Q: The target is a DUF2314 domain-containing protein from Rhodobacterales, or possibly one domain of it.

Target sequence: MPRFAIMLLSLSLAFAAPLSGHAQQGPGDESVVSIADDDPAMVDAIETARGHLGQVLTAAINEFGVAHPGLTLKVAFPVESAQMDREVIWLSDISLAQDGMAGRLANDPVAMPGLKFGDEVRFTQDMIYDWGLAGPDDRIFGHFTTRVLLDQIPKAQADEIRTMLSDDPLPEAWR

Starting minibinder, 63 residues: MIKIFIPSEKKLDKAIEKELEHTKEALQKRYKFWGYKPLSDEEVTKKAKKYIRLKLIGEYEEK

Here is the predicted structure of the unmutated complex.
């Protein structure tokens, strides 16, 4: 099914964003921004998010292994694709499972055939790249990788996202 | 290379059509959890659309 996965990739990947100026826009097409694998800001964001993951999971998951409704996790899934090694996607409705964790896809994936928005998937903690935790004011803590991306996306969209995020990515108690 | 997919307006409209009611319900559950009054339909709709945009940004690791 590589042709099917390739077609999904092609469809979703063009919009007017700096891919070092390579982004393309067509009717209904997405734009693509490229970031180097070793980009210092992105590497630091992932490492920082992972460094606090124990605190987040302890705070947000109850004694029955069910997460606070404000917890989301950004998870990297290996995929079978000619162009991609992994699809990174947000999950909600997080819970502990016998050999890892479970969550529901917060979007339709493009390279994970047979899966869609709302489907439950299993993952392990080492696959987690980032997290979000909505606080009492509905401002979202975490999103370390998102905060890096805000400089890479159109200003209007970035500004809208900033209104949803807490000014400080960490609750005061964790600083 | 990490590829970041910024949704088109058309893709966002489709995602809103599909995900809006579920997202509104999830937001009202958060407000209830924190002891807030439920938001009006107008307010929760506005917030839900912002949340959908945030989650719709795609990300892949290229070979």
């Amino acid at each position: 099914m590589p042709r099917f996965a390739i077609m999904l990739l092609s469809l979703s990947l063009a919009f007017a964003a700096p891919l070092s100026g390579h982004a393309q826009q067509g009717p209904g097409d997405e734009s693509v921004v490229s970031i180097a694998d070793d980009d210092p800001a992105m590497v630091d964001a992932i490492e920082t998010a992972r460094g606090h993951l124990g605190q987040v999971l302890t705070a947000a998951i109850n004694e029955f292994g069910v997460a606070h409704p404000g917890l989301t996790l950004k998870v990297a899934f290996p995929v079978e694709s000619a162009q991609m090694d992994r699809e990174v996607i947000w999950l909600s409705d997080i819970s502990l499972a016998q050999d890892g964790m479970a969550g529901r896809l917060a979007n339709d994936p493009v390279a994970m055939p047979g899966l869609k928005f709302g489907d439950e998937v299993r993952f392990t903690q080492d696959m987690i790249y980032d997290w979000g935790l909505a606080g009492p004011d509905d401002r979202i803590f975490g999103h370390f990788t998102t905060r890096v991306l805000l400089d890479q996306i159109p200003k209007a969209q970035a500004d809208e996202i900033r209104t949803m995020l807490s000014d400080d990515p960490l609750p005061e108690a964790w600083r | 290379m990490i590829k970041i997919f910024i949704p088109s307006e058309k893709k966002l409209d489709k995602a809103i059509e599909k995900e809006l009611e579920h997202t509104k319900e999830a937001l009202q559950k958060r407000y209830k959890f924190w002891g807030y009054k439920p938001l009006s339909d107008e307010e929760v709709t506005k917030k839900a659309k912002k949340y959908i945009r945030l989650k719709l940004i795609g990300e892949y690791e290229e070979k």

Where do they meet?

A: The binder's first strand pairs with target Ser31 to Ile35, and its second with target Asp85 to Val88. Between them come two binder helices, the first reaching target Phe117 and the loop around His68, the second lying against target Ala106, Ile161 and Met164. All structures and binding effects here are computed, not measured. Each trial is compared with the template, the leading design at that point.

Q: What does Leu56Phe/Tyr60Arg do?

A: Predicted affinity falls. In the second helix, Phe56 meets target Asn107 more fully than leucine does. In the second strand, Arg60 trades contact with target Met84 for Val110 and a salt bridge to Glu30. Binder Arg53 meanwhile loses its salt bridge to target Glu160. Either change could be responsible.

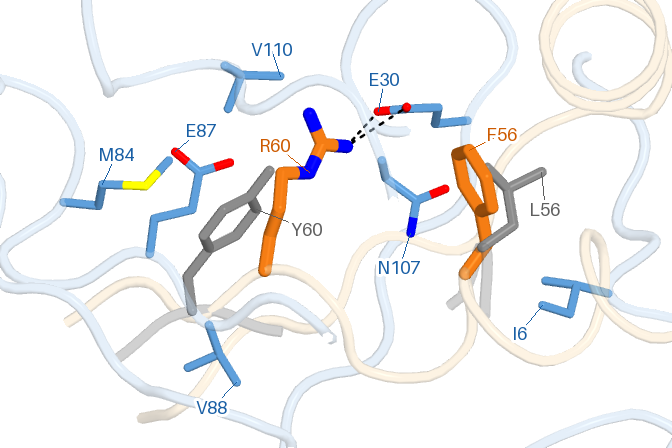
Leu56Phe/Tyr60Arg near target Glu30, Met84, Asn107 and Val110, with old side chains gray, new ones orange and target residues blue. Throughout, dashed lines are the polar contacts of just the one model drawn; the discussion ignores those that don't recur across predictions.

Q: And Phe5His/Tyr51Trp?

A: The pair is predicted to be tolerated, with no clear gain. His5, in the first strand, stays against target Val32 and adds a hydrogen bond to Glu30. Trp51, in the second helix, keeps target Ile140 but exchanges Met164 for Thr72. Gains and losses may cancel.

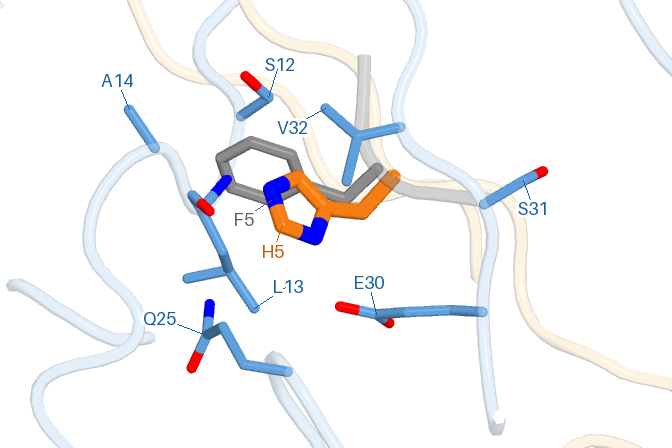
Phe5His beside target Glu30, Ser31 and Val32.

Q: How does Phe5Leu/Leu56Lys fare?

A: Predicted affinity rises sharply, and this becomes the template. Leu5 touches target Glu30 as well as Val32. Where Leu56 only grazes target Asn107, Lys56 hydrogen-bonds to it and to the Ala106 backbone. A flexible donor plausibly suits this loop's polar groups, though the two changes share the credit.

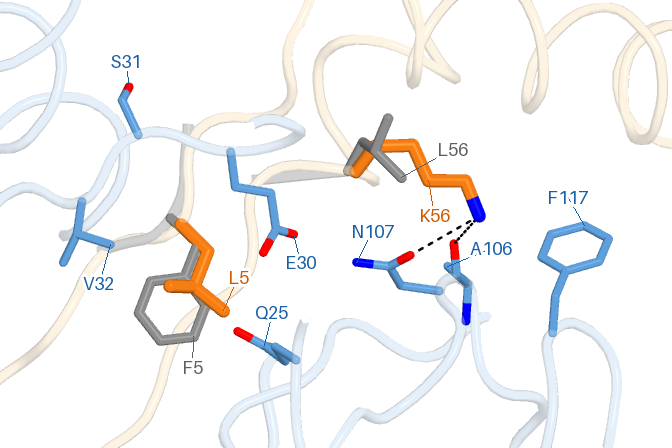
Phe5Leu/Leu56Lys with target Glu30, Val32, Ala106 and Asn107.

Q: What about His22Tyr/Lys55Ala?

A: Predicted affinity increases, and both changes are carried forward. Tyr22, in the first helix, extends histidine's contact with target Phe117 to Gly118. Ala55, in the second, gives up target Trp90 but keeps Ala106 and a backbone hydrogen bond to Asn107. The binder also resettles, with its Arg30 reaching target Val66 and Asp93. The larger ring, the smaller side chain or both may allow a better fit.

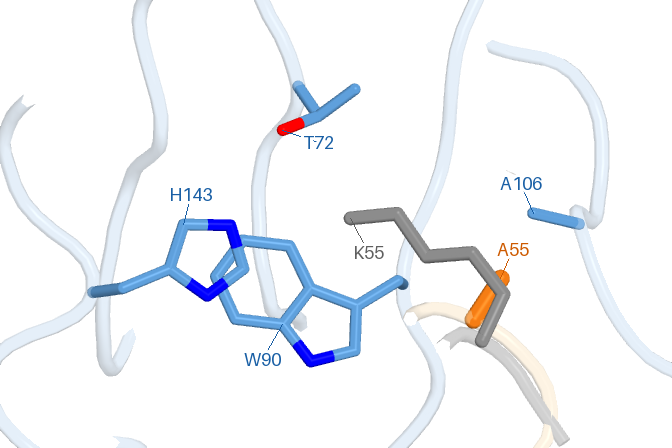
Lys55Ala among target Thr72, Trp90, Ala106 and His143.

Q: What happens with Glu19Lys/Tyr60Phe?

A: Predicted affinity holds about level, so the template stays. Lys19, in the first helix, removes a negative charge near target Asp108 and hydrogen-bonds to Asn107. Phe60 leaves target Met84 for Lys74, Val88 and Tyr129. These apparent gains come with losses, including binder Lys3's hold on target Ser34.

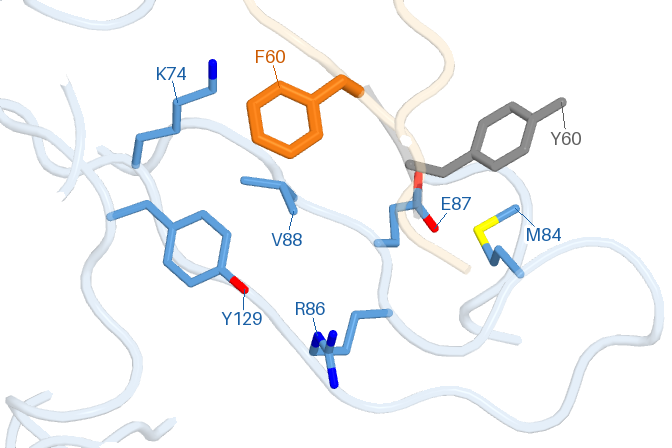
Tyr60Phe with target Lys74, Met84, Val88 and Tyr129.

Q: And Tyr36Phe, in the loop between the helices?

A: This change is predicted to be advantageous and joins the template. Either ring rests against target His68, and binder Tyr51 regains contact with target Ile140. The tyrosine hydroxyl has no hydrogen-bond partner on the target in the preceding template, so removing it may spare the cost of shedding its water.

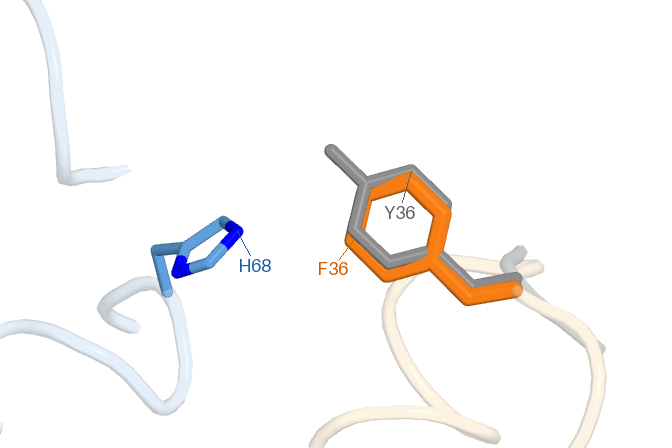
Tyr36Phe next to target His68.

Q: What does Leu12Thr do in the first helix?

A: Predicted affinity drops steeply. Leu12 only brushes target Gln157 and Thr12 has no lasting contact, so the local contacts explain little. However, the binder moves, and its Met1 and Leu5 lose target Ala36, Asp37 and Val32. Leucine may support the binder's own fold better than threonine, which is smaller, polar and less suited to helices.

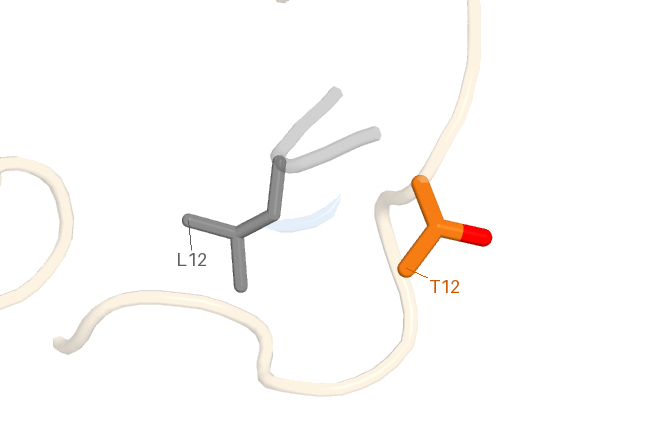
Leu12Thr with the old binder overlaid on the new pose and no target residue near enough to draw.

Q: How about Gly58Glu/Tyr60Lys, both in the second strand?

A: The pair is predicted to be strongly damaging. Glu58 presses against target Asn107, which glycine hardly reaches, while Lys60 remains on target Met84. Binder Lys56 swaps its close packing with that asparagine for a hydrogen bond. These modest differences hardly explain the loss; crowding at 58 and removal of the ring at 60 are both candidates.

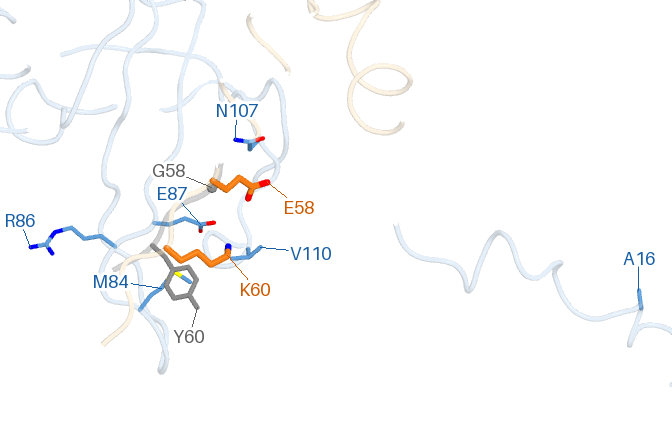
Gly58Glu/Tyr60Lys near target Met84, Glu87 and Asn107.

Q: What comes of Pro7Tyr/Trp34Ile?

A: Predicted affinity falls heavily, and the variant cannot be placed reliably, so its contacts are unknown. In the template, Pro7 ends the first strand with a backbone hydrogen bond to target Gln157. Trp34, in the first helix, nestles among target Ala60 to Asn62 and Ala67 to Pro69, hydrogen-bonding to the Val66 and Ala67 backbone. Isoleucine probably cannot fill that space, but losing proline's rigidity may matter too.

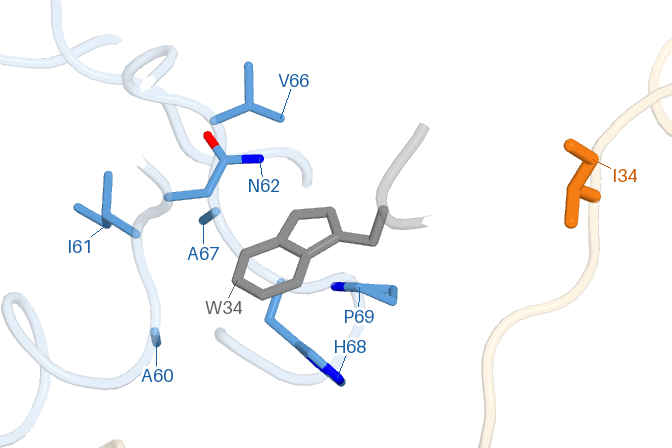
Trp34Ile, with the variant overlaid on the earlier pose, near target Ile61, Val66, His68 and Pro69.

Q: And Ile6Val/Glu19Leu?

A: Predicted affinity decreases. Val6 preserves the strand pairing with target Ser31 and the contact with Ile153, but no longer reaches Val33. Leu19 lies against target Phe117 just as glutamate does. Reduced hydrophobic contact at 6 is a plausible cause, though it is not isolated.

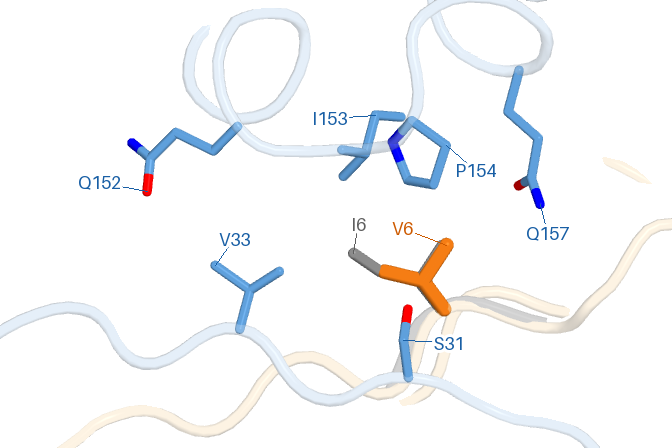
Ile6Val beside target Ser31, Val33 and Ile153.

Q: What does Tyr60Phe do alone?

A: It is predicted to be damaging. The ring again leaves target Met84 for Lys74, Val88 and Tyr129, while binder Lys3 and Ile6 lose target Ser34 and Val33. Gains on one strand seem to cost the other. Its earlier, neutral pairing with Glu19Lys uses a different template, so a benefit from Lys19 remains uncertain.

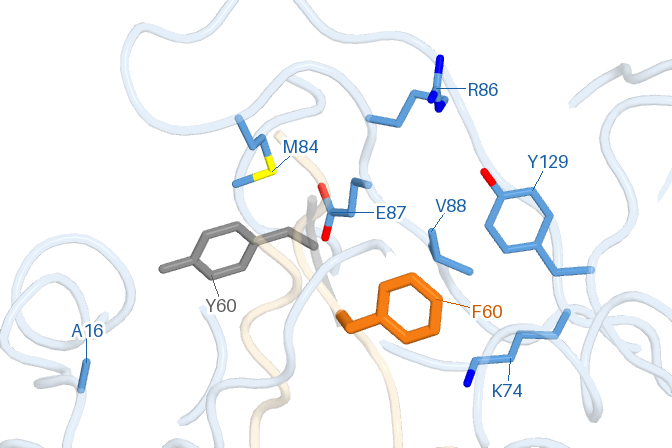
Tyr60Phe amid target Lys74, Met84, Val88 and Tyr129.

Q: What about Ala26Leu/Arg30Tyr in the first helix?

A: Predicted affinity falls. Leu26, like alanine, only skims target Asp93. Tyr30 keeps contact with target Val66, Pro69 and Asp93, and hydrogen-bonds to the last, but lacks arginine's salt bridge there and its bonds to the Ala67, Asp93 and Ile94 backbone. A charged group with several donors probably suits this oxygen-rich spot better, though Leu26 may contribute to the loss.

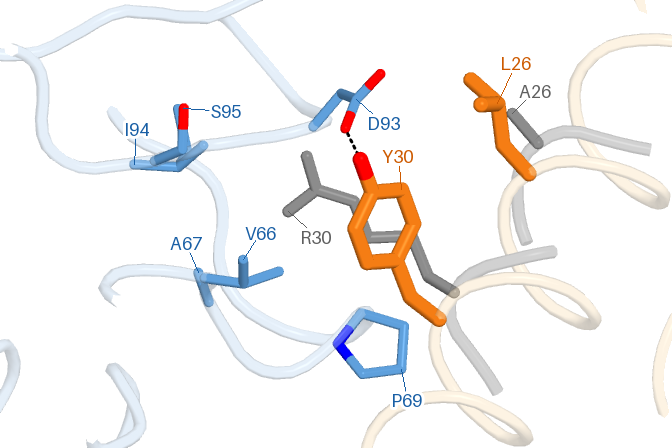
Ala26Leu/Arg30Tyr with target Val66, Ala67, Pro69, Asp93 and Ile94.

Q: How does Glu61Arg fare in the second strand?

A: The charge reversal is predicted to be tolerated, and the template is unchanged. Arg61 loses the salt bridge to target Arg86 and the hydrogen bond to Tyr129, yet keeps the backbone pairing with Asp85 and Arg86. That pairing may matter more than the side chain, or new contacts from binder Ile2 may compensate.

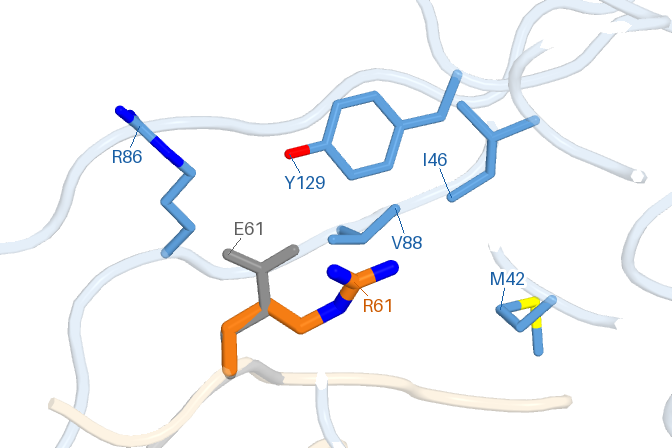
Glu61Arg near target Arg86, Val88 and Tyr129.

Q: And Lys3Ala/Ile4Tyr in the first strand?

A: Predicted affinity decreases markedly. Ala3 loses lysine's hydrogen bond to target Ser34 and most of its contact with Val32. Tyr4 retains target Ile35 and Leu149 and adds Met42, but the binder shifts, and its Ile2 and Leu5 lose side-chain contacts. The bulky ring, the shortened neighbor or both may unseat the strand.

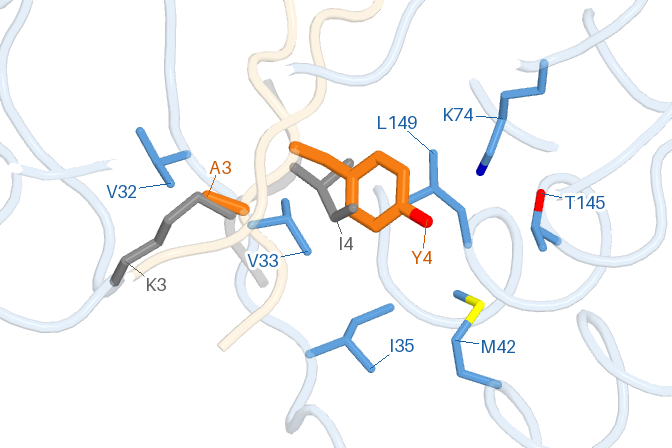
Lys3Ala/Ile4Tyr with target Val32, Ile35, Met42 and Leu149.

Q: What does Glu59Leu do?

A: It lowers predicted affinity. Leu59 keeps the second strand paired with target Val88 and touches Lys74, but cannot form glutamate's salt bridge to that lysine. Contacts also thin along the binder's first strand. The charge pair seems more useful here than added hydrophobic surface.

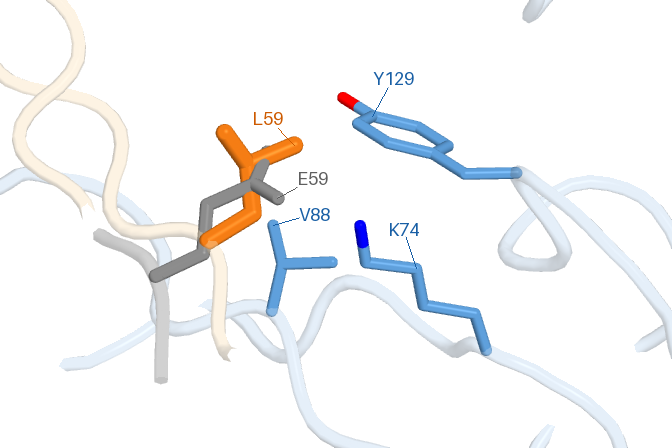
Glu59Leu beside target Lys74, Val88 and Tyr129.

Q: And Lys63Asp, at the binder's C-terminus?

A: This is predicted to be damaging. Lys63 lies along target Gln83 to Asp85 and hydrogen-bonds to the Ser81 and Gln83 backbone. Asp63 loses all of this and puts a negative charge near target Asp85, so shorter reach and repulsion probably both count.

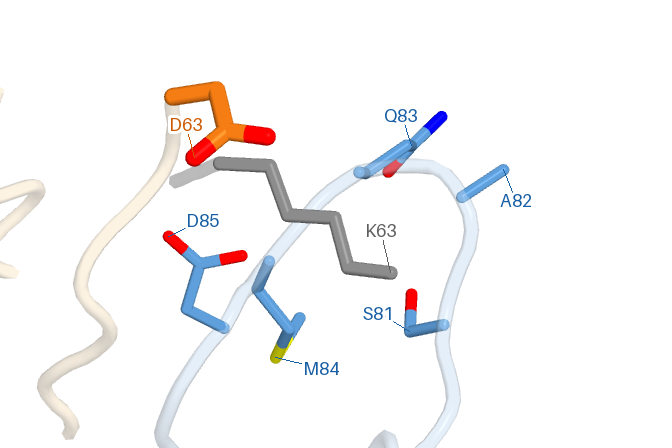
Lys63Asp along target Ser81 to Asp85.

Q: What happens with Ile2Val/Tyr31His?

A: Predicted affinity goes down. Val2 keeps its backbone pairing with target Ile35 but loses side-chain contact with Ile35 and Asp37. In the first helix, His31 gives up tyrosine's contact with target Pro69 and scarcely reaches Asp138, and the binder repositions. Both smaller side chains cover less of the target, so either may be the cause.

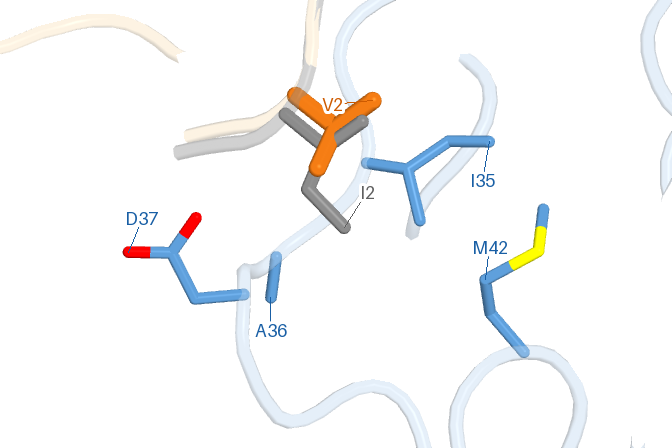
Ile2Val near target Ile35, Ala36 and Asp37.

Q: How about Tyr31Phe/Ile57Leu?

A: Predicted affinity decreases. Phe31 sits against target Asp138 instead of Pro69. Residue 57, in the loop before the second strand, only grazes the target near Ile161 in either form. The binder settles differently, its Ile6, Tyr22 and Arg30 losing target Val33, Gly118 and Val66. Both replacements of Tyr31 lose Pro69, hinting that tyrosine helps position the helix, but neither is tested alone.

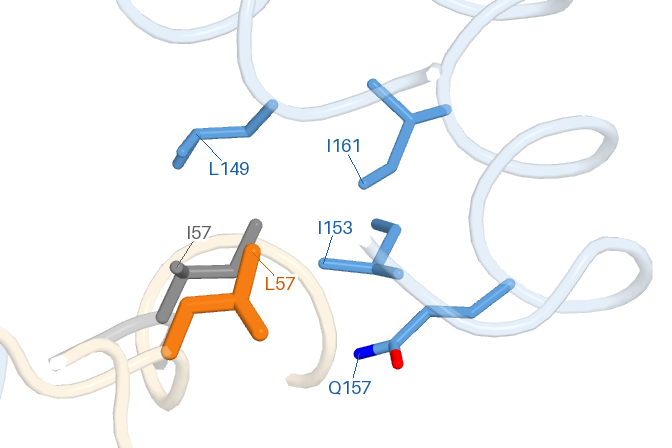
Ile57Leu near target Leu149, Gln157 and Ile161.

Q: Which design comes out best overall?

A: The one carrying Phe5Leu/His22Tyr/Tyr36Phe/Lys55Ala/Leu56Lys. Its predicted affinity is far above the start's, and its interface is modelled with confidence.

Final sequence: MIKILIPSEKKLDKAIEKELEYTKEALQKRYKFWGFKPLSDEEVTKKAKKYIRLAKIGEYEEK

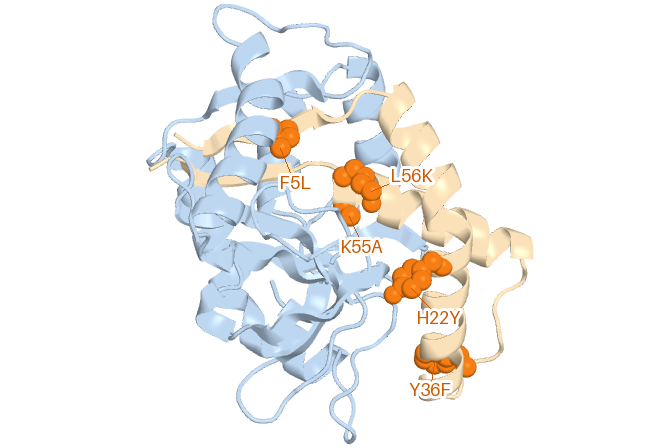
The whole final complex, with the target pale blue, the binder pale orange and side chains that differ from the start as orange spheres.

Q: What does this target want from a binder?

A: The predictions favor two paired strands with well-fitted side chains. On the first, that means isoleucine at binder positions 2, 4 and 6, against target Ile35, Leu149, Val33 and Ile153, with Lys3 at target Ser34 and Leu5 on Val32. On the second, it means an acid at 59 for target Lys74, tyrosine at 60 for Met84 and a long, positive side chain at 63 near Asp85. Position 61 accepts either charge.

Between the strands, they favor binder Tyr22 on target Phe117, Arg30 at Asp93, Tyr31 on Pro69, and the rings of Trp34 and Phe36 around His68. A small residue at 55 and a hydrogen-bond donor at 56 suit target Ala106 and Asn107. Many of these preferences rest on paired changes and are less certain individually.

The predictions argue against threonine at 12, leucine at 59, phenylalanine alone at 60 and aspartate at 63. Paired trials also caution against shrinking Trp34, reshaping the first strand's isoleucines or enlarging Gly58. New contacts at one position are best judged alongside what the rest of the interface loses.